# Interface edits in a nanobody designed against acyl carrier protein

The target is a bacterial acyl carrier protein, a member of a family of small proteins that shuttle growing acyl chains between biosynthetic enzymes.

Target sequence: MTDLKNELRSLIVEALRLNQPPESIPENNLTATLGLDSINSLELLILVEDHFKIRINDEDLSVALVDSLDVLSNYITGKLLLPSQDSGEAEVGAII

Starting nanobody (VHH, 112 residues): EVQLVESGGGLVQAGGSLRLSCVASGIPNISFGLAWYRQPPGNERDWVATIVYDKTAYADSVKGRFTVSRDNAKNTLYLQMNSLEPEDTATYYCWDHKGDIWGQGTLVTVSS

Structure prediction before any mutation:
């Protein structure tokens, strides 16, 4: 899943306002390597939700979800593969 | 603006095959999630298949008979439909997840 991981590297650089190229973002140990805490991990996950147009479950919003590109990418693809659940839950006509 | 245009629909006998295409045009914002839906006459739109990067998923009713694929260089989504049944008769739509954009649909009629 190289293309997805490269997109995630770019989002990480953007979210954390890093002064380094996306390819320098490691595959694992992101919390220790990048100094992730609860605040900047949440900021990253909000950007992920907006970029991929998914909703991350409240119980999954954690530093652990962003510590590995494998874990995060598998989470994102799992949300995207089953669209009927997202479509039914995201009924945009609820107000209008 | 991104537009999706389906083609390849038509009349086919039961047991036959068709290949549908969905071409994205305009400024592409389709990067990771494309799907096929179908709407049988007088019914709601049903999910058929999804492709996300290198992963695919299928509705139980089409598993083993339909194959979704994508050619990123051509911005084209495909649906290979084999062993067609009269119950597969529907208007088939492609859908882009990120933009929430639908095509106009292509009619598939499977005669017994």
């Amino acid at each position: 899943m190289t293309d997805l991981k490269n997109e995630l590297r770019s989002l990480i650089v953007e979210a954390l306002r890093l002064n380094q190229p996306p390819e320098s973002i490691p595959e694992n140990n992101l919390t220790a390597t990048l100094g992730l805490d609860s605040i900047n991990s949440l900021e990253l996950l909000i950007l992920v939700e907006d970029h991929f147009k998914i909703r991350i479950n409240d119980e999954d919003l954690s530093v652990a979800l962003v510590d590995s590109l494998d874990v995060l990418s598998n989470y994102i693809t799992g949300k995207l593969l089953l669209p009927s659940q997202d479509s039914g839950e995201a009924e945009v006509g609820a107000i209008i | 603006e991104v537009q999706l245009v389906e083609s390849g629909g038509g009349l086919v006998q039961a047991g036959g095959s068709l290949r549908l295409s969905c071409v994205a045009s305009g400024i592409p914002n389709i990067s990771f999630g494309l799907a096929w839906y179908r709407q049988p006459p007088g019914n709601e739109r049903d999910w058929v298949a999804t492709i996300v990067y290198d992963k695919t998923a299928y509705a139980d009713s089409v598993k083993g008979r339909f194959t979704v694929s994508r050619d990123n260089a051509k911005n084209t989504l495909y649906l290979q439909m084999n062993s067609l049944e009269p119950e597969d008769t529907a208007t088939y739509y492609c859908w882009d997840h990120k933009g929430d954009i639908w095509g106009q649909g292509t009619l598939v009629t499977v005669s017994s």

The site combines the target's N-terminal region (Met1, Asp3, Leu4, Glu7), a helix end and loop (His51 to Ile54), and a later helix and loop (Thr77, Leu80 to Pro83). Numbering is sequential along each chain and follows no antibody scheme.

All structures and binding changes are computed, not measured, and reflect how a structure prediction model rates each variant's interface. Each candidate is built on and compared with the best design so far, called the current lead.

## CDR2 beside target Leu81

The first candidate carries K55Q, at a binder lysine that lies against target Met1, Thr77 and Leu81. The edit is predicted to strengthen binding and is carried forward. Gln55 still touches Met1 and Leu81, so no added contact explains the gain. A neutral amide may be easier than a charged amine to accommodate beside these nonpolar side chains.

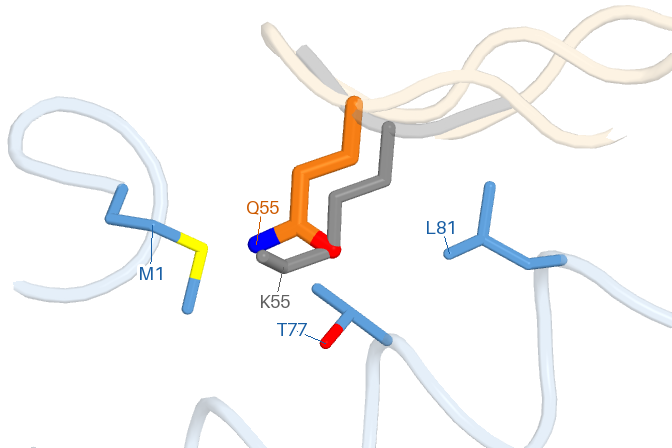
K55Q beside target Met1, Thr77 and Leu81, with the old side chain in gray, the new one in orange and target residues in blue. Dashes in these pictures mark polar contacts in a single prediction; the text goes by what most predictions agree on, which may be fewer bonds.

## CDR1 and CDR3 around target Phe52 and Leu80

G33A adds a methyl group to a CDR1 glycine that has no consistent contact with the target. Predicted affinity is higher, and this candidate becomes the current lead. Ala33 only grazes target Leu80, so part of the benefit may come from restricting a flexible backbone.

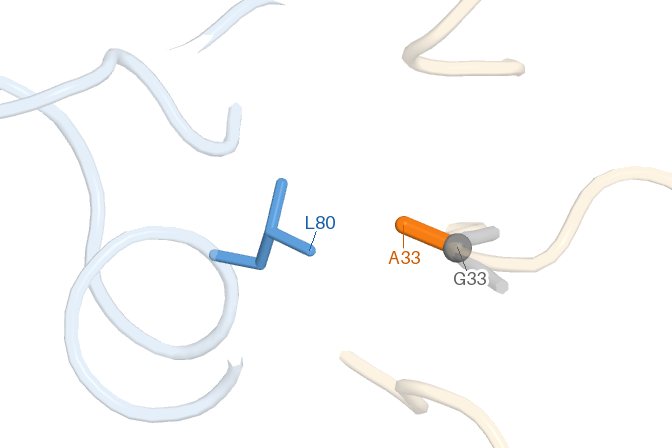
G33A shown with target Leu80.

In CDR3, G99R replaces another glycine that makes no lasting target contact. The edit is predicted to be tolerated, with binding essentially unchanged, and the current lead keeps Gly99. Arg99 finds no partner either, which suggests that its bulk and charge stay outside the interface.

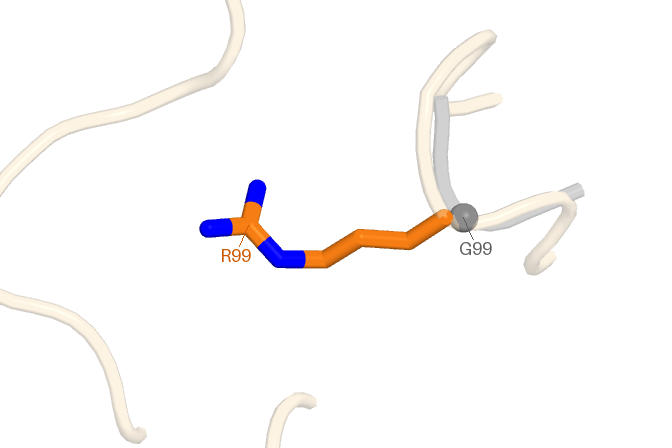
G99R, with no target residue near enough to be drawn.

N29K/I30L/F32Y alters CDR1, where Asn29 and Ile30 lack persistent contacts and Phe32 rests on target Phe52 and Leu80. The combination is predicted to be advantageous, and all three edits enter the current lead. Tyr32 retains the ring's packing and adds hydrogen bonds to the backbone of target His51 and Phe52, while binder Ala33 now settles against Leu80. Lys29 and Leu30 remain unengaged. The tyrosine hydroxyl is a plausible contributor, since helix ends expose unpaired backbone groups, but this candidate does not isolate it.

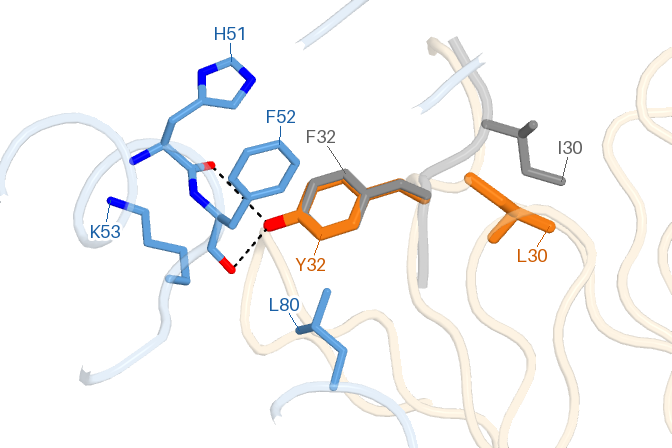
F32Y and I30L with target His51, Phe52, Lys53 and Leu80.

H97F changes a CDR3 histidine that hydrogen-bonds to the backbone of target Phe52 and Lys53 and lies against Lys53 and Leu80. Predicted affinity falls sharply, so His97 stays. The model cannot place this variant on the target with confidence, leaving its contacts unknown. Phenylalanine offers a ring but no polar nitrogens, and the loss of their hydrogen bonding is a likely cause.

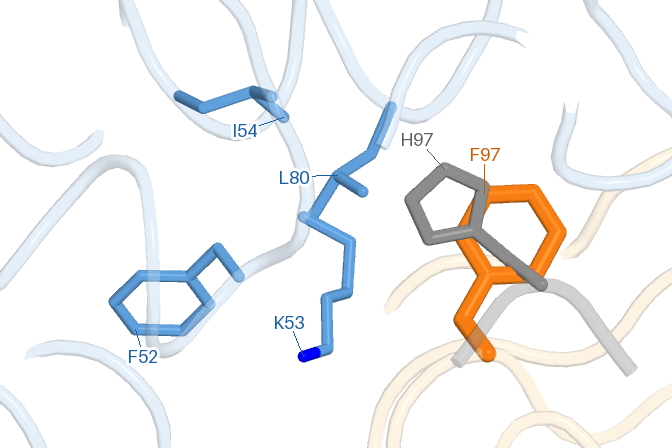
H97F with target Phe52, Lys53, Ile54 and Leu80.

## Binder position 53 and the surrounding loops

Y53W enlarges the CDR2 tyrosine that sits against target Asp3 and Leu4 and hydrogen-bonds to Glu7. This is predicted to weaken binding greatly, and the edit is dropped. Trp53 retains only the Leu4 contact. Elsewhere in the binder, Tyr32 loses its hydrogen bonds to the target backbone and Ala33 loses its packing with Leu80, suggesting that the larger ring also disturbs the seating of CDR1.

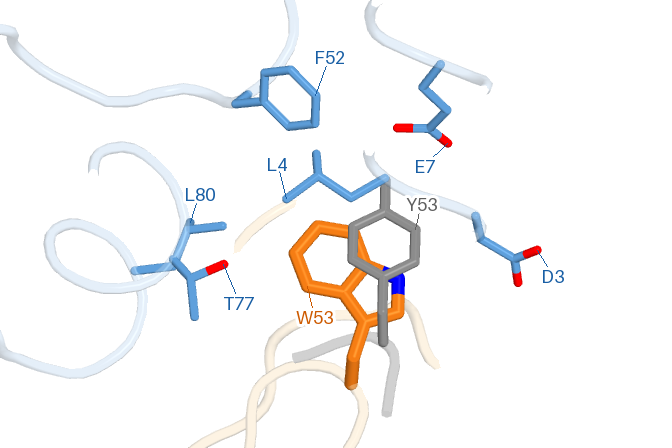
Y53W among target Asp3, Leu4, Glu7, Phe52, Thr77 and Leu80.

A33D/Y53E/K98F replaces the same tyrosine together with Ala33, which contacts target Leu80, and Lys98, which hydrogen-bonds to the backbone of target His51. The set is predicted to be highly damaging and is not kept. In a shifted pose, Glu53 touches target Thr2 and bonds to the backbone of Asp3 and Leu4, Phe98 meets Glu7, and Asp33 hardly reaches Leu80. Binder Tyr32 trades its hydrogen bonds and Leu80 contact for the target's N-terminal helix. New carboxylates beside a leucine and an acidic patch are plausibly unfavorable, although the edits cannot be separated.

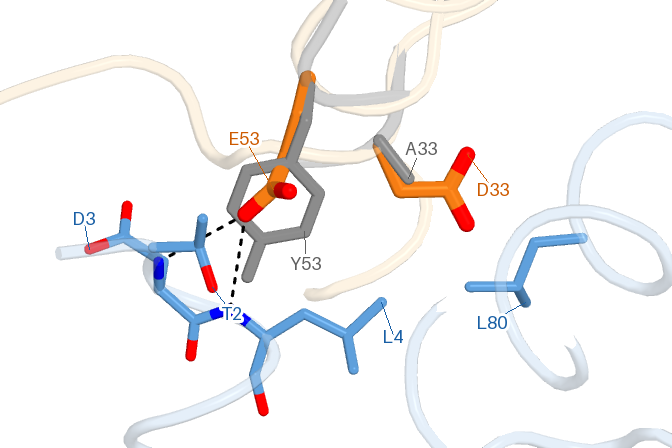
Y53E and A33D with target Thr2, Asp3, Leu4 and Leu80, the old binder superimposed on the new pose.

The next candidate is Y32N/V52L/Y53I. In the current lead, Tyr32 engages target His51, Phe52 and Leu80, Val52 lies against Leu80 and Leu81, and Tyr53 meets Asp3, Leu4 and Glu7. Predicted affinity is far lower, and the edits are discarded. No reliable binding pose emerges. Removing both tyrosines may cost packing and hydrogen bonds together, and the larger leucine could add crowding.

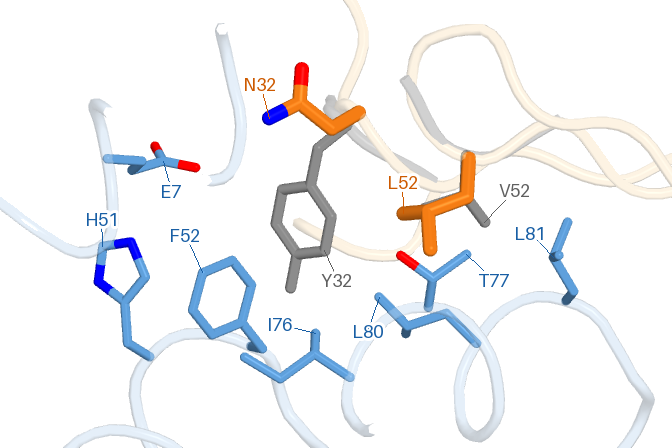
Y32N and V52L, overlaid on the earlier design's pose, with target residues including His51, Phe52, Leu80 and Leu81.

T50K/Y53F/D100N removes the Tyr53 hydroxyl near target Glu7, neutralizes the noncontacting Asp100, and replaces Thr50, which touches target Leu81 and hydrogen-bonds to its backbone. Binding is predicted to weaken substantially, leaving the current lead unchanged. The binder moves, and Lys50 bonds to the backbone of target Leu80 and Leu82 and forms a salt bridge with Asp86. Phe53 still meets Asp3 and Leu4 but cannot hydrogen-bond to Glu7. The new polar contacts apparently fail to offset that loss and the reduced packing of binder Ala33 and Trp47.

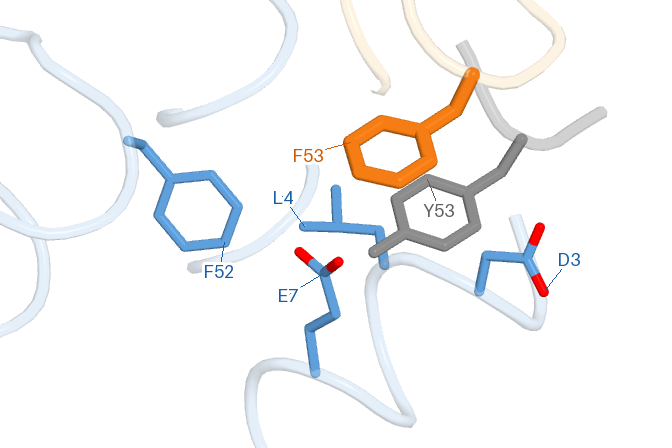
Y53F with target Asp3, Leu4, Glu7 and Phe52.

Y32I/Y53N/T56F replaces the tyrosines that bond to the target's His51–Phe52 backbone and Glu7, along with a threonine that just brushes Leu81. The candidate has much lower predicted affinity and is set aside. The pose changes, bringing Ile32 onto target Leu4, while Asn53 only skims the N-terminus and Phe56 stays marginal at Leu81. The lost tyrosine interactions are a likely explanation, though no single edit can be blamed.

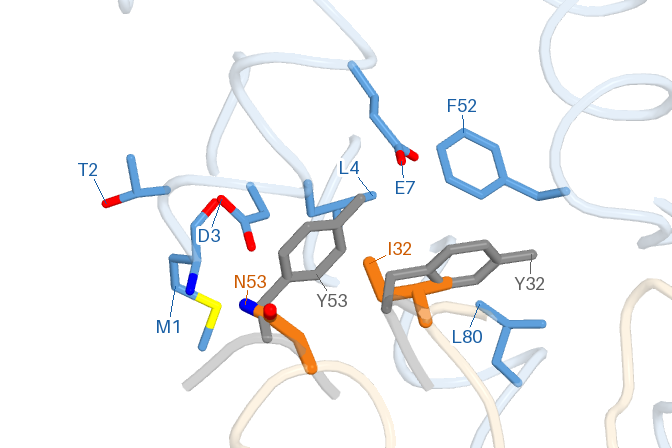
Y32I and Y53N with target Met1 to Leu4, Glu7, Phe52 and Leu80.

## The CDR2 surface over target Leu81

A57F puts an aromatic ring in place of an alanine that contacts target Leu81. The edit is predicted to be severely damaging, and Ala57 is retained. Phe57 reaches target Thr77 as well as Leu81, and binder Trp95 gains contact with Pro83. However, framework Trp47 loses target Leu82 and Pro83, and binder Tyr32 loses its bond to His51. The ring seems to gain local packing at the expense of the wider fit.

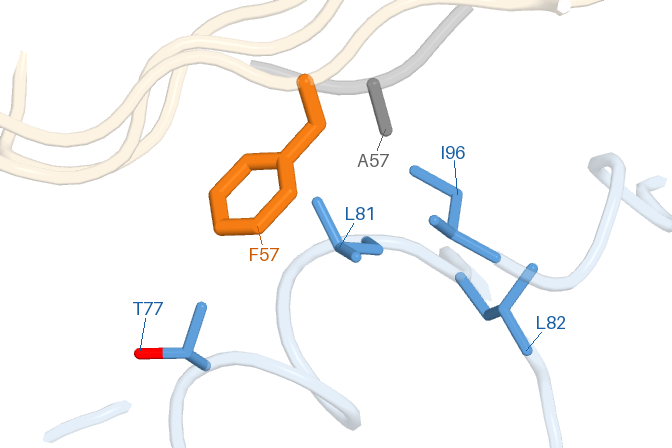
A57F with target Thr77, Leu81, Leu82 and Ile96.

With T50W, tryptophan replaces the threonine that both touches target Leu81 and bonds to its backbone. A large drop in predicted affinity rules the edit out. The model settles on no dependable pose. The indole is probably too large for this space and is unlikely to reproduce the short hydroxyl's hydrogen bond.

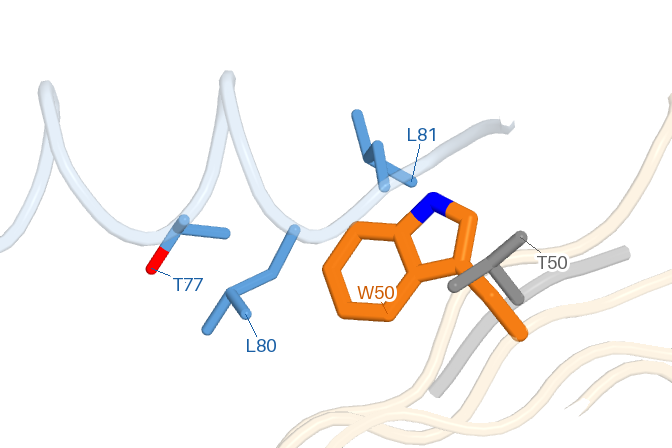
T50W beside target Thr77, Leu80 and Leu81.

## The target's N-terminus and adjoining helices

D54I edits a CDR2 aspartate that hydrogen-bonds to the backbone of target Met1. It is predicted to weaken binding markedly and is not adopted. The new isoleucine makes only glancing contact with Met1. This exposed chain end appears to favor a polar partner, and attraction between aspartate and the terminal amino group may also matter.

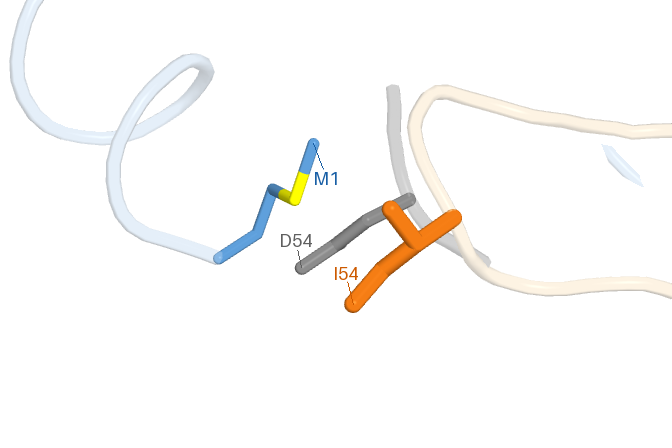
D54I next to target Met1.

Y53K introduces a positive charge where the binder's tyrosine contacts target Asp3, Leu4 and Glu7. Predicted affinity is far lower, so the tyrosine remains. Despite the nearby acids, the lysine only brushes target Met1, Thr2 and Asp3. Binder Tyr32 exchanges its bonds to the target backbone for one to Glu7, and Gln55 loses the Thr77 contact it has in the current lead. Complementary charge seems a poor substitute for a well-seated ring.

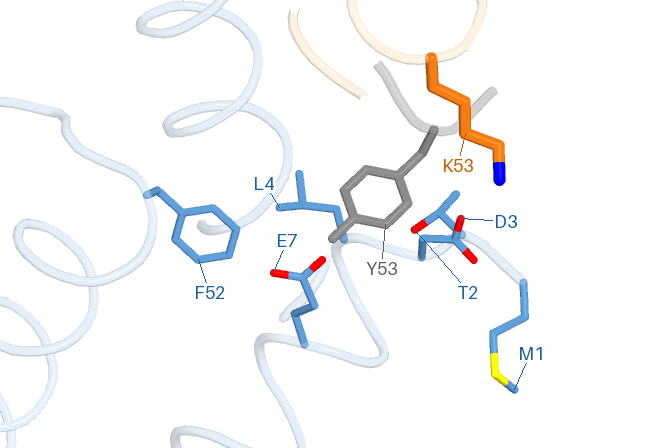
Y53K with target Met1 to Leu4, Glu7 and Phe52.

Y32F/Q55E/K98F changes Tyr32 and Lys98, which hydrogen-bond to the target backbone around His51, and Gln55, which rests on Thr77 and Leu81. The set is predicted to weaken binding, though less severely than the preceding candidate, and is not carried forward. Phe32 and Phe98 both lie against target Phe52 and Leu80, Glu55 keeps the glutamine's contacts, and binder Ala33 loses Leu80. Added nonpolar packing apparently does not repay the missing hydrogen bonds, although the new charge at position 55 could also contribute.

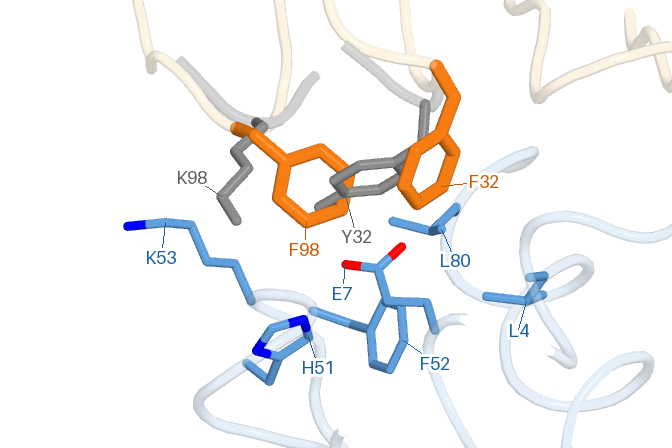
Y32F and K98F with target Leu4, Glu7, His51, Phe52, Lys53 and Leu80.

Y53V substitutes a short, branched side chain for the tyrosine at target Asp3, Leu4 and Glu7. The predicted damage is large, and the current lead stands. Val53 makes no sustained contact, the binder repositions, and its Tyr32 loses the hydrogen bonds to target His51 and Phe52. Valine is probably too short to reach the N-terminal helix.

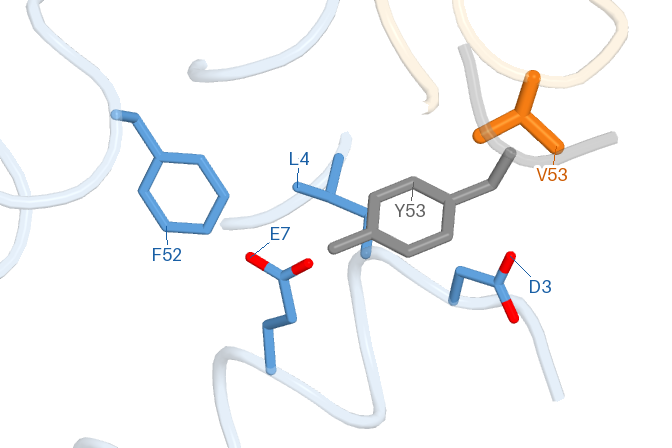
Y53V with target Asp3, Leu4, Glu7 and Phe52.

V52I adds one carbon to the binder valine that sits against target Leu80 and Leu81. Predicted affinity is much lower, and Val52 is kept. Ile52 touches the same leucines, but the pose moves: binder Ala33 leaves Leu80, Thr50 loses its bond to Leu81, and Tyr53 loses its bond to Glu7. The fit here seems tight enough that even a small enlargement displaces neighboring contacts.

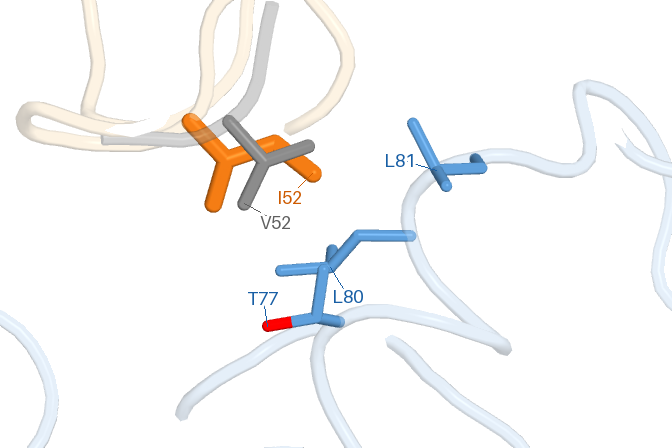
V52I with target Thr77, Leu80 and Leu81.

## The complete interface

The best design overall carries N29K/I30L/F32Y/G33A/K55Q. Its predicted affinity is far higher than that of the starting nanobody, and its interface is modelled with confidence.

Final sequence: EVQLVESGGGLVQAGGSLRLSCVASGIPKLSYALAWYRQPPGNERDWVATIVYDQTAYADSVKGRFTVSRDNAKNTLYLQMNSLEPEDTATYYCWDHKGDIWGQGTLVTVSS

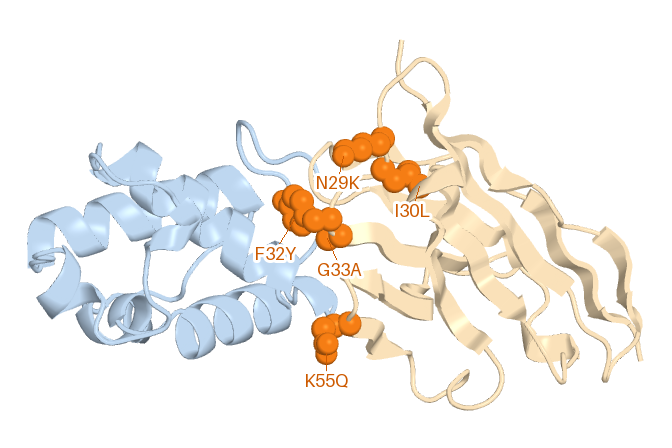
The final complex, with the target in pale blue, the binder in pale orange and side chains that differ from the start as orange spheres.

The predictions favor compact side chains over target Leu80 and Leu81: alanine at binder positions 33 and 57, threonine at 50 and valine at 52. Framework Trp47 covers the adjoining Leu82 and Pro83, and neutral glutamine is preferred to lysine at binder position 55.

Around this nonpolar patch, they favor hydrogen bonds, mostly to exposed target backbone. Binder Tyr32, His97 and Lys98 supply these along target His51 to Lys53, although only His97 is tested alone. Binder Asp54 bonds to Met1, while Tyr53 combines ring packing against Asp3 and Leu4 with a hydrogen bond to Glu7. Every candidate that replaces Tyr53 has much lower predicted affinity.

The predictions argue against added bulk at binder positions 50, 52 and 57, and against nonpolar replacements at 54 and 97. An added salt bridge or aromatic contact is not by itself a sign of improvement, because the favored designs keep the leucine packing and the surrounding hydrogen bonds in place together.